# Designing a helical minibinder against Aeromonas RadC

The site on the Aeromonas DNA repair protein RadC posed a problem of mixed chemistry. Its helices presented alanines, leucines and a phenylalanine close to polar and charged side chains, so a binder had to cover nonpolar surface while accommodating groups that prefer water. All structures and binding changes described here were computed, not measured.

Target sequence: MSVFSQDELDVIREAHNIIALKFQRGESFNNSQLVSDYLITQLAFEEQEVFRVMLLDIQHRLICDVELARGTINTASVSPRDVAKAALAHNAAAVILAHNHPSGLPIPSATDKQFTAAVVSALQLFEVRTLDHLIVGGTVTYSFADCGDL

Starting binder, 81 residues in three helices: GPSERLEELMREGIAAGTLAVLTGDEDADARARRLAREFRREFLAGGDRDEAVRNFLLNLDEPIAEAFEIVDDELRRLGLL

Computed backbone of the complex, before any changes:
Amino acid sequence: MSVFSQDELDVIREAHNIIALKFQRGESFNNSQLVSDYLITQLAFEEQEVFRVMLLDIQHRLICDVELARGTINTASVSPRDVAKAALAHNAAAVILAHNHPSGLPIPSATDKQFTAAVVSALQLFEVRTLDHLIVGGTVTYSFADCGDL
Amino acid sequence: GPSERLEELMREGIAAGTLAVLTGDEDADARARRLAREFRREFLAGGDRDEAVRNFLLNLDEPIAEAFEIVDDELRRLGLL
Repeated sequence: MSVFSQDELDVIREAHNIIALKFQRGESFNNSQLVSDYLITQLAFEEQEVFRVMLLDIQHRLICDVELARGTINTASVSPRDVAKAALAHNAAAVILAHNHPSGLPIPSATDKQFTAAVVSALQLFEVRTLDHLIVGGTVTYSFADCGDL
Repeated sequence: GPSERLEELMREGIAAGTLAVLTGDEDADARARRLAREFRREFLAGGDRDEAVRNFLLNLDEPIAEAFEIVDDELRRLGLL
């Protein structure tokens, strides 16, 4: 069952559009709350796990935002290669990783931690920074960077 | 050969870096950063970056899979899996 009613989903989509306009005007992803709000509005209504990568330029402005997997997220459904391909294809200087837990509990699994570590290591080869990995659980987020997991 | 050296640097660098992130070990982190610098020197030595990137992406899966095996083996040895 969705955590949100249809009326709430409509408000969330409107909020997402407002936030997206700020990034289209070149706002930097240095503001962790703005990033969290953007990702909550993007992922909060997803009933499956969805894995996305935000590709950023050297000034941490959004180049593009890519869905890499949906459904059960594991090494079989998304790989560090997929993240590296996206980053290199768009000449990204940095990335932010994101996915949701439909349960509403944004606590990382051991698999989440291992995958994130592998992405960080693969991107380091090309001097692409992984700024954070955010897990969205409803309206709450877990930040790997804030919790020392990066 | 040079291709073999690049794959070795990628495998070892990803394995070391993954372990460094998971365990917080500063020595593993320093090793990972050194291997990454060596990888970049070798990767760019041939000149054409766009061609090097395309070839690298074609061959990325095997070194990554091997790095995961190294990480899993080490985590089991340490009692963390």

Each mutant was compared with the parent sequence, meaning the best design up to that point. All substitutions were in the binder.

## 1. I14N and R49M

In binder helix 1, I14 lay against target S121, A122 and L125, while R49 in helix 3 grazed target L88 and N91. The predicted consequence of I14N with R49M was a severe impairment of binding.

The mutant could not be placed reliably on the target and was discarded. Asparagine probably suited the largely nonpolar surroundings of position 14 poorly, although R49M may have contributed.

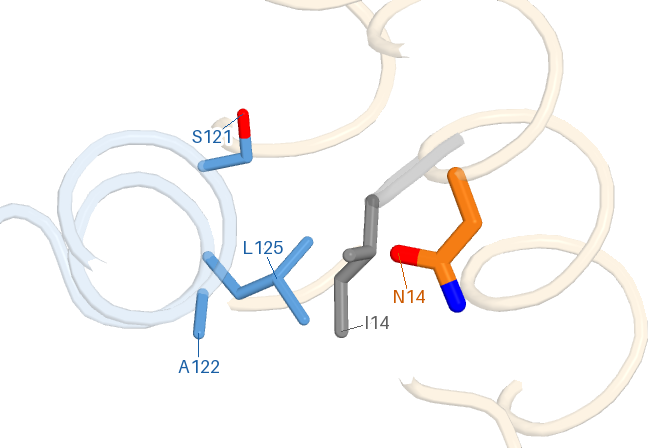
I14N overlaid on the parent's pose near target S121, A122 and L125, with the old side chain gray, the new one orange and target residues blue. Each close-up shows one of several predicted models, with close polar atoms joined by dashes; the text counts only contacts that most of the models share.

## 2. R33Y, F39L and D61N

Binder R33 skimmed target Q124, F39 rested on target L125 and F126, and D61 formed a salt bridge with target R81. With R33Y, F39L and D61N, the modelled grip was looser than before.

Y33 remained peripheral, and N61 touched target R81 without the salt bridge. Binder L39 and F43 both lost target F126, although L44 reached it. Altered aromatic packing or the missing charge could explain the decline. The parent sequence stayed.

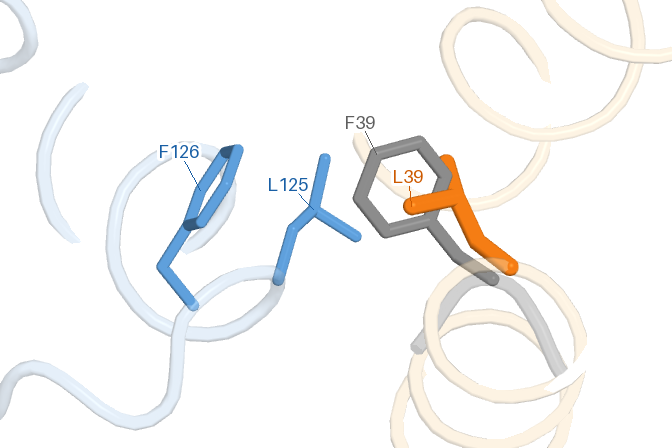
F39L beside target L125 and F126.

## 3. T18D and V53I

Binder T18 packed against target A117 and A118 and hydrogen-bonded to target S121; V53 met target L88. The T18D, V53I mutant was predicted to be a far poorer binder than its parent.

No dependable pose emerged, and it was dropped. V53I was chemically mild, so the likelier cause was a carboxylate pressed against alanines that could not compensate for its lost water.

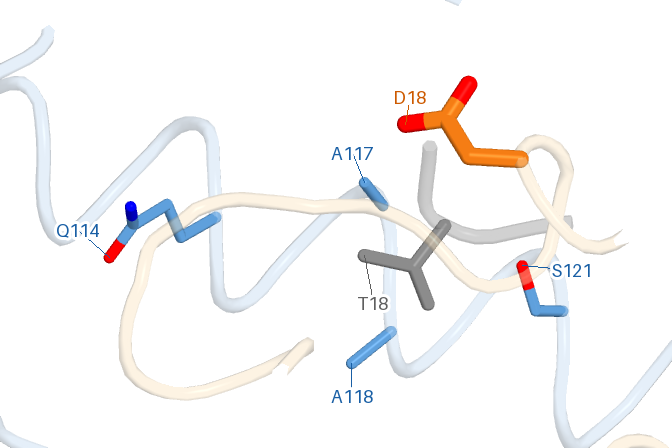
T18D overlaid on the parent's pose near target Q114, A117, A118 and S121.

## 4. T18A and R34E

T18A removed the hydroxyl beside target S121, while R34E reversed a helix 2 charge that had no lasting target contact. Relative to the parent sequence, the pair made a better predicted binder.

A18 touched only target A117, giving up the hydrogen bonds. Across the interface, binder F56 gained target L88 and L125, and L57 gained target A84, though L22 and I64 lost contacts. A small, helix-favoring alanine may have let the binder settle differently, but its effect was not separated from that of R34E. Both substitutions were carried forward.

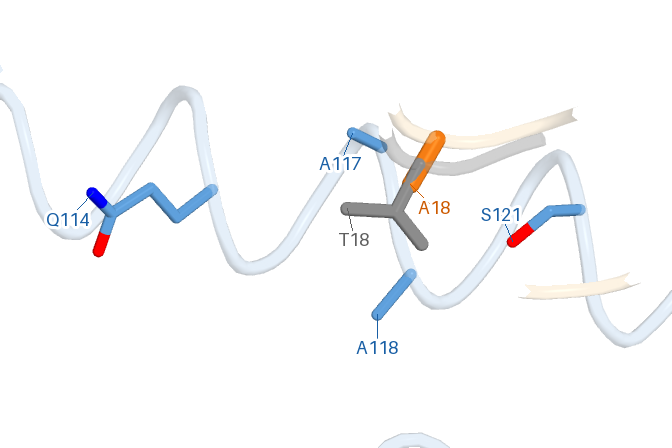
T18A beside target Q114, A117, A118 and S121.

## 5. R77A and L81R

R77A and L81R changed the binder's C-terminal end, where neither original residue consistently touched the target. What followed was an enhancement of predicted binding.

A77 stayed clear, and the binder's new R81 only brushed target Q114. Such a marginal contact did not explain the gain. This mutant became the parent sequence.

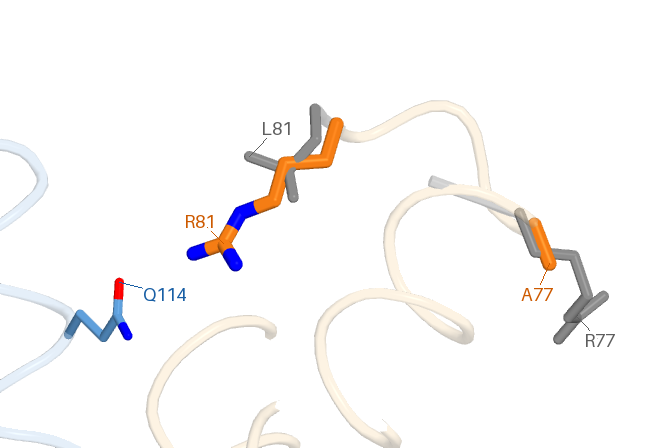
L81R and R77A, shown with target Q114.

## 6. I14F and V21L

Binder I14 sat on target S121 and L125, with a backbone hydrogen bond to the serine, and V21 covered target A117 and V120. After I14F and V21L, the predicted grip was much looser.

The mutant had no credible pose and was set aside. Both residues stayed hydrophobic but grew, suggesting that this face of helix 1 had little spare room.

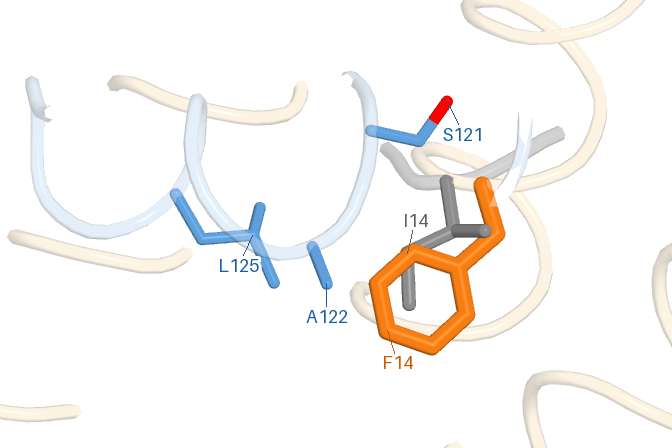
I14F beside target S121, A122 and L125.

## 7. A18V, F39L and L57Q

Binder A18 contacted target A117, F39 contacted target L125 and F126, and L57 lay across target A84 and K85. Combining A18V, F39L and L57Q gave what was predicted to be a much poorer binder.

Its placement was unresolved, and the parent sequence was kept. F39L had appeared in mutant 2 without destroying the pose, which cast suspicion on the enlarged residue 18 or the polar amide at 57.

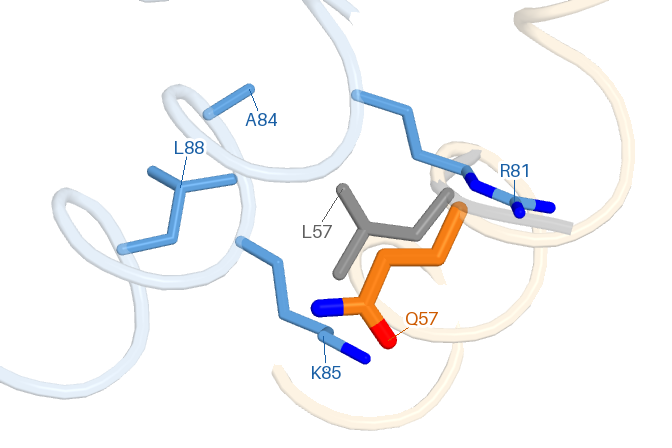
L57Q beside target R81, A84, K85 and L88.

## 8. A18S and F68M

Binder A18 rested on target A117, and F68 in helix 3 covered target A117 and A118. Relative to the parent sequence, A18S with F68M made a roughly equivalent binder in the predictions.

S18 kept the packing and added hydrogen bonds to target S121 and the backbone of A117, whereas M68 only skimmed target Q114 and A118. The effects may have cancelled, or both may have been small. Neither substitution was adopted.

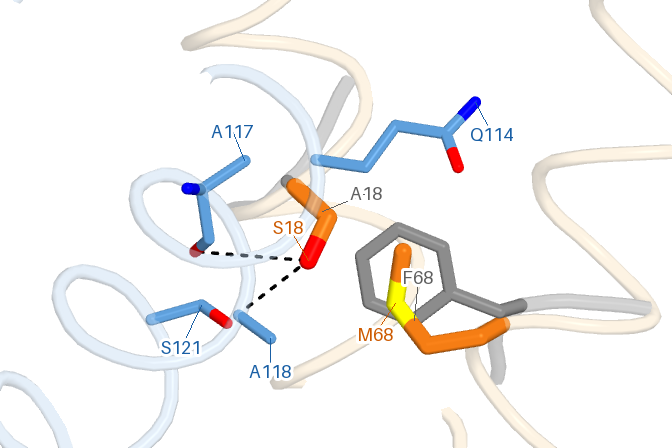
A18S and F68M beside target Q114, A117, A118 and S121.

## 9. P2S, F43Y and V71A

The binder was changed by P2S, F43Y and V71A; of the original residues, only F43 steadily touched the target, at F126. Predicted binding was heavily impaired.

Y43 still met target F126, but binder R40 lost a hydrogen bond to the target L125 backbone, and F68 lost target A117. These changes hardly accounted for so large a drop. An awkward hydroxyl or weaker packing within the binder may have been responsible. The mutant was discarded.

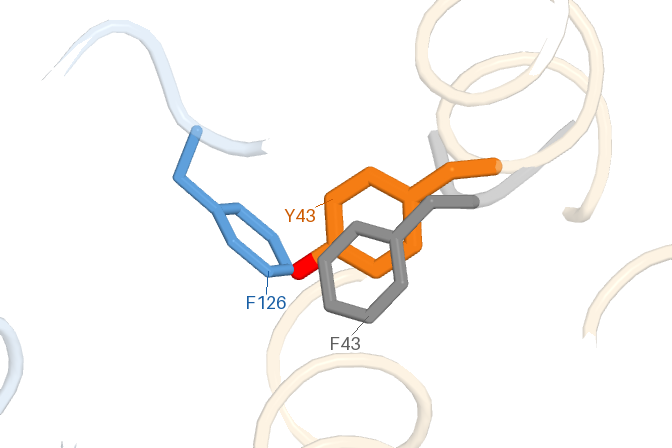
F43Y beside target F126.

## 10. F56L, L57I and I64K

Along binder helix 3, F56 spanned target L88, L125 and F126, L57 met target A84 and K85, and I64 touched target P80. With F56L, L57I and I64K, the computed grip was far looser than before.

The pose shifted. L56 retained only target F126, I57 only target K85, and K64 had no stable partner. Binder R40 and D61 also lost salt bridges to target E127 and R81, respectively. Thinning this hydrophobic strip and placing lysine near target R81 probably unseated the helix. The parent sequence stood.

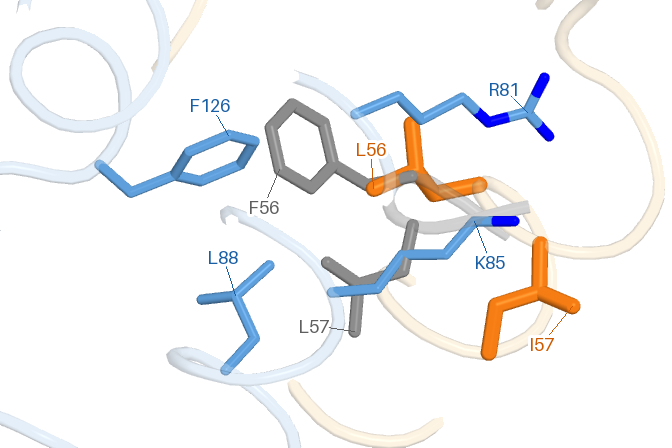
F56L and L57I, with the old binder overlaid on the new pose, near target R81, K85, L88 and F126.

## 11. L6F, E7R and A52F

Binder L6 and E7 in helix 1 and A52 in helix 3 all lacked persistent target contacts. The mutant carrying L6F, E7R and A52F was likely, by prediction, a better binder than its parent.

F6 and R7 remained off the interface, but F52 reached target F126, which binder F39 and F43 gave up. Binder R49 gained a hydrogen bond to target N91, and A36 met target Q124. The new aromatic contact was a plausible cause, though never tested alone. All three substitutions were carried forward.

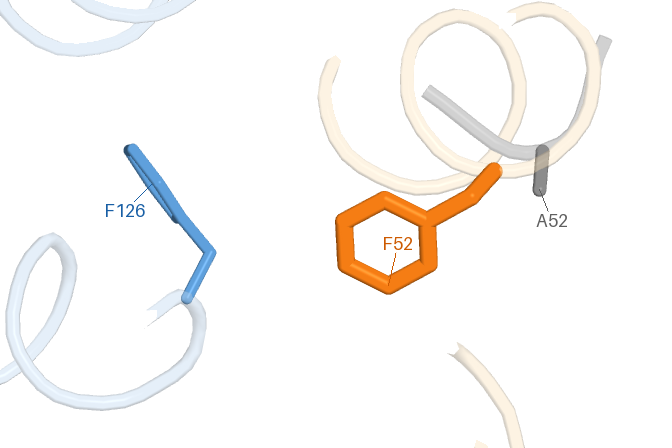
A52F beside target F126.

## 12. A18Q and V21A

Binder A18 and V21 both lay on target A117, with V21 also reaching target V120. Relative to the parent sequence, A18Q with V21A made a far poorer predicted binder.

Q18 added target A118, but A21 lost target V120. Binder M10 also came off target L125, and F68 off target A117. A long polar side chain at 18 and a cavity at 21 may together have spoiled the fit. The mutant was dropped.

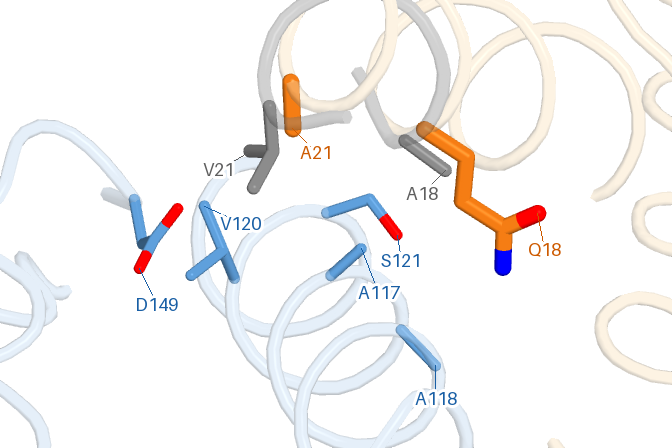
A18Q and V21A beside target A117, A118, V120, S121 and D149.

## 13. A18D, F56M and L60T

Binder A18 touched target A117, F56 touched target L125 and F126, and L60 bridged target R81 and A122. What followed A18D, F56M and L60T was a drastic impairment of predicted binding.

No trustworthy pose was found, so the parent sequence remained. As in mutant 3, aspartate at 18 was suspect, but losing hydrophobic bulk at 56 and 60 could also have mattered.

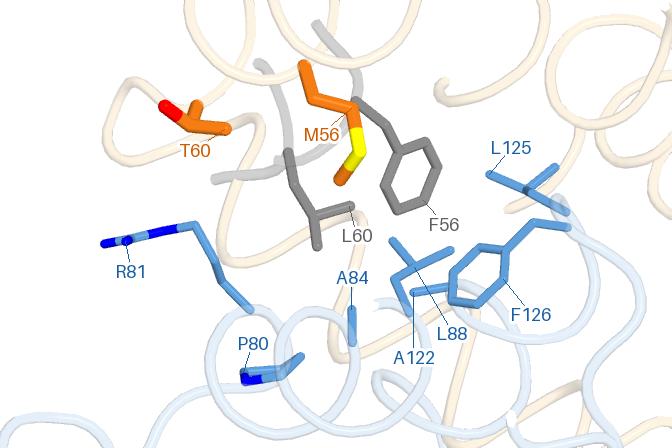
F56M and L60T overlaid on the parent's pose near target P80, R81, A84, L88, A122, L125 and F126.

## 14. A18E and V21L

A18E and V21L replaced the binder residues facing target A117 and, for V21, target V120. The mutant's expected grip was much looser than before.

It lacked a reliable pose and was not kept. Each change echoed earlier losses, an acid at 18 and leucine at 21, so buried charge and crowding were both plausible.

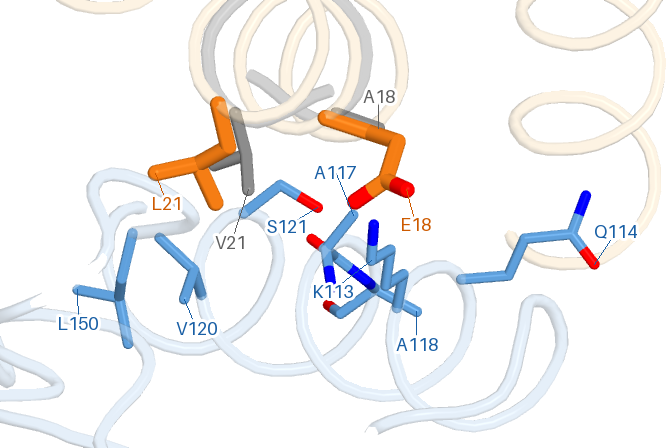
V21L and A18E overlaid on the parent's pose near target K113, Q114, A117, A118, V120, S121 and L150.

## 15. V53F and F68M

Binder V53 leaned on target L88, and F68 on target A117 and A118. The V53F, F68M mutant was predicted to be about on par with its parent.

F53 kept target L88, while M68 packed against target Q114 and A118. The binder's R81 also settled on target Q114, but R49 lost its bond to target N91 and F52 lost target F126. Both positions seemed to accept other nonpolar side chains, with contacts simply traded. The parent sequence was retained.

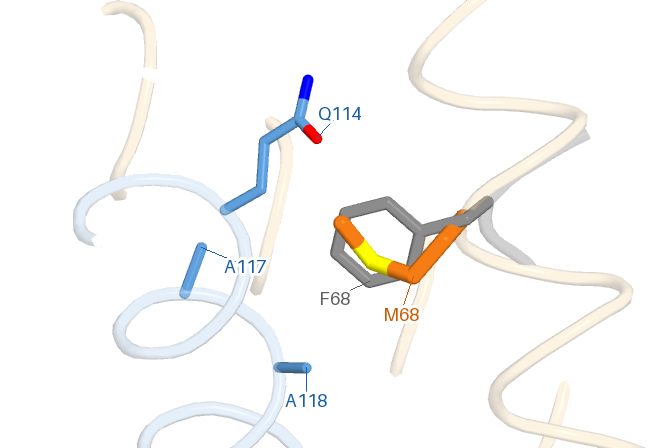
F68M beside target Q114, A117 and A118.

## 16. R40Q and D61E

Binder R40 hydrogen-bonded to the target Q124 backbone and lay along target L125, F126 and E127; D61 paired with target R81. Relative to the parent sequence, R40Q with D61E made an essentially equivalent binder in the predictions.

Q40 preserved the hydrogen bond and the contact with target E127. E61 touched target R81 without a salt bridge, suggesting that this charge pair was dispensable and was probably not the main loss in mutant 2. Neither substitution was adopted.

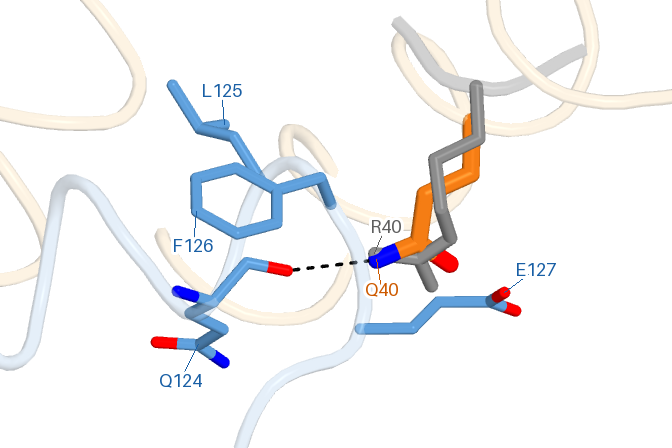
R40Q beside target Q124, L125, F126 and E127.

The best design overall was mutant 11, which carried L6F, E7R, T18A, R34E, A52F, R77A and L81R. It had a confidently modelled interface and was predicted to bind far better than the starting design.

Final binder: GPSERFRELMREGIAAGALAVLTGDEDADARARELAREFRREFLAGGDRDEFVRNFLLNLDEPIAEAFEIVDDELRALGLR

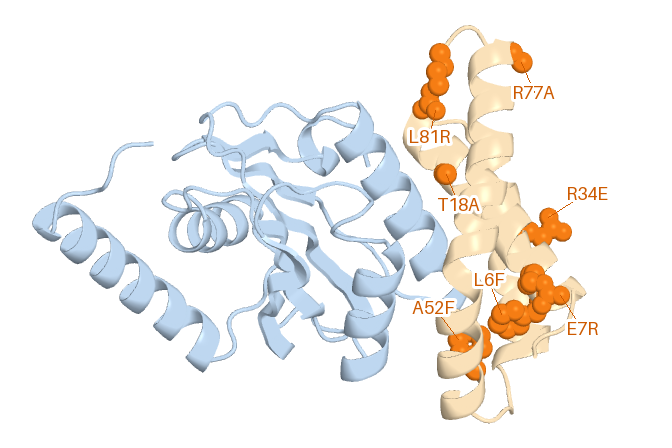
The final complex, with the target pale blue, the binder pale orange and side chains that differed from the start as orange spheres.

Because substitutions always came in groups, the preferences at single positions were inferences. The predictions favored a close, mostly nonpolar fit of binder helix 1 against the target helix running from A117 to L125: isoleucine at 14, valine at 21 and a small residue at 18, either alanine or serine. Around target L125 and F126, they favored binder M10 and phenylalanines at 39, 52 and 56. Binder L57, L60 and I64 extended that hydrophobic surface toward target P80, R81, A84 and K85.

Binder positions 53 and 68 tolerated other hydrophobic residues, and the polar edge allowed glutamine at 40 and glutamate at 61. The predictions argued against acids or long side chains at 18, resizing 21, polar or bulkier residues at 14, and smaller or more polar residues at 56, 57, 60 and 64.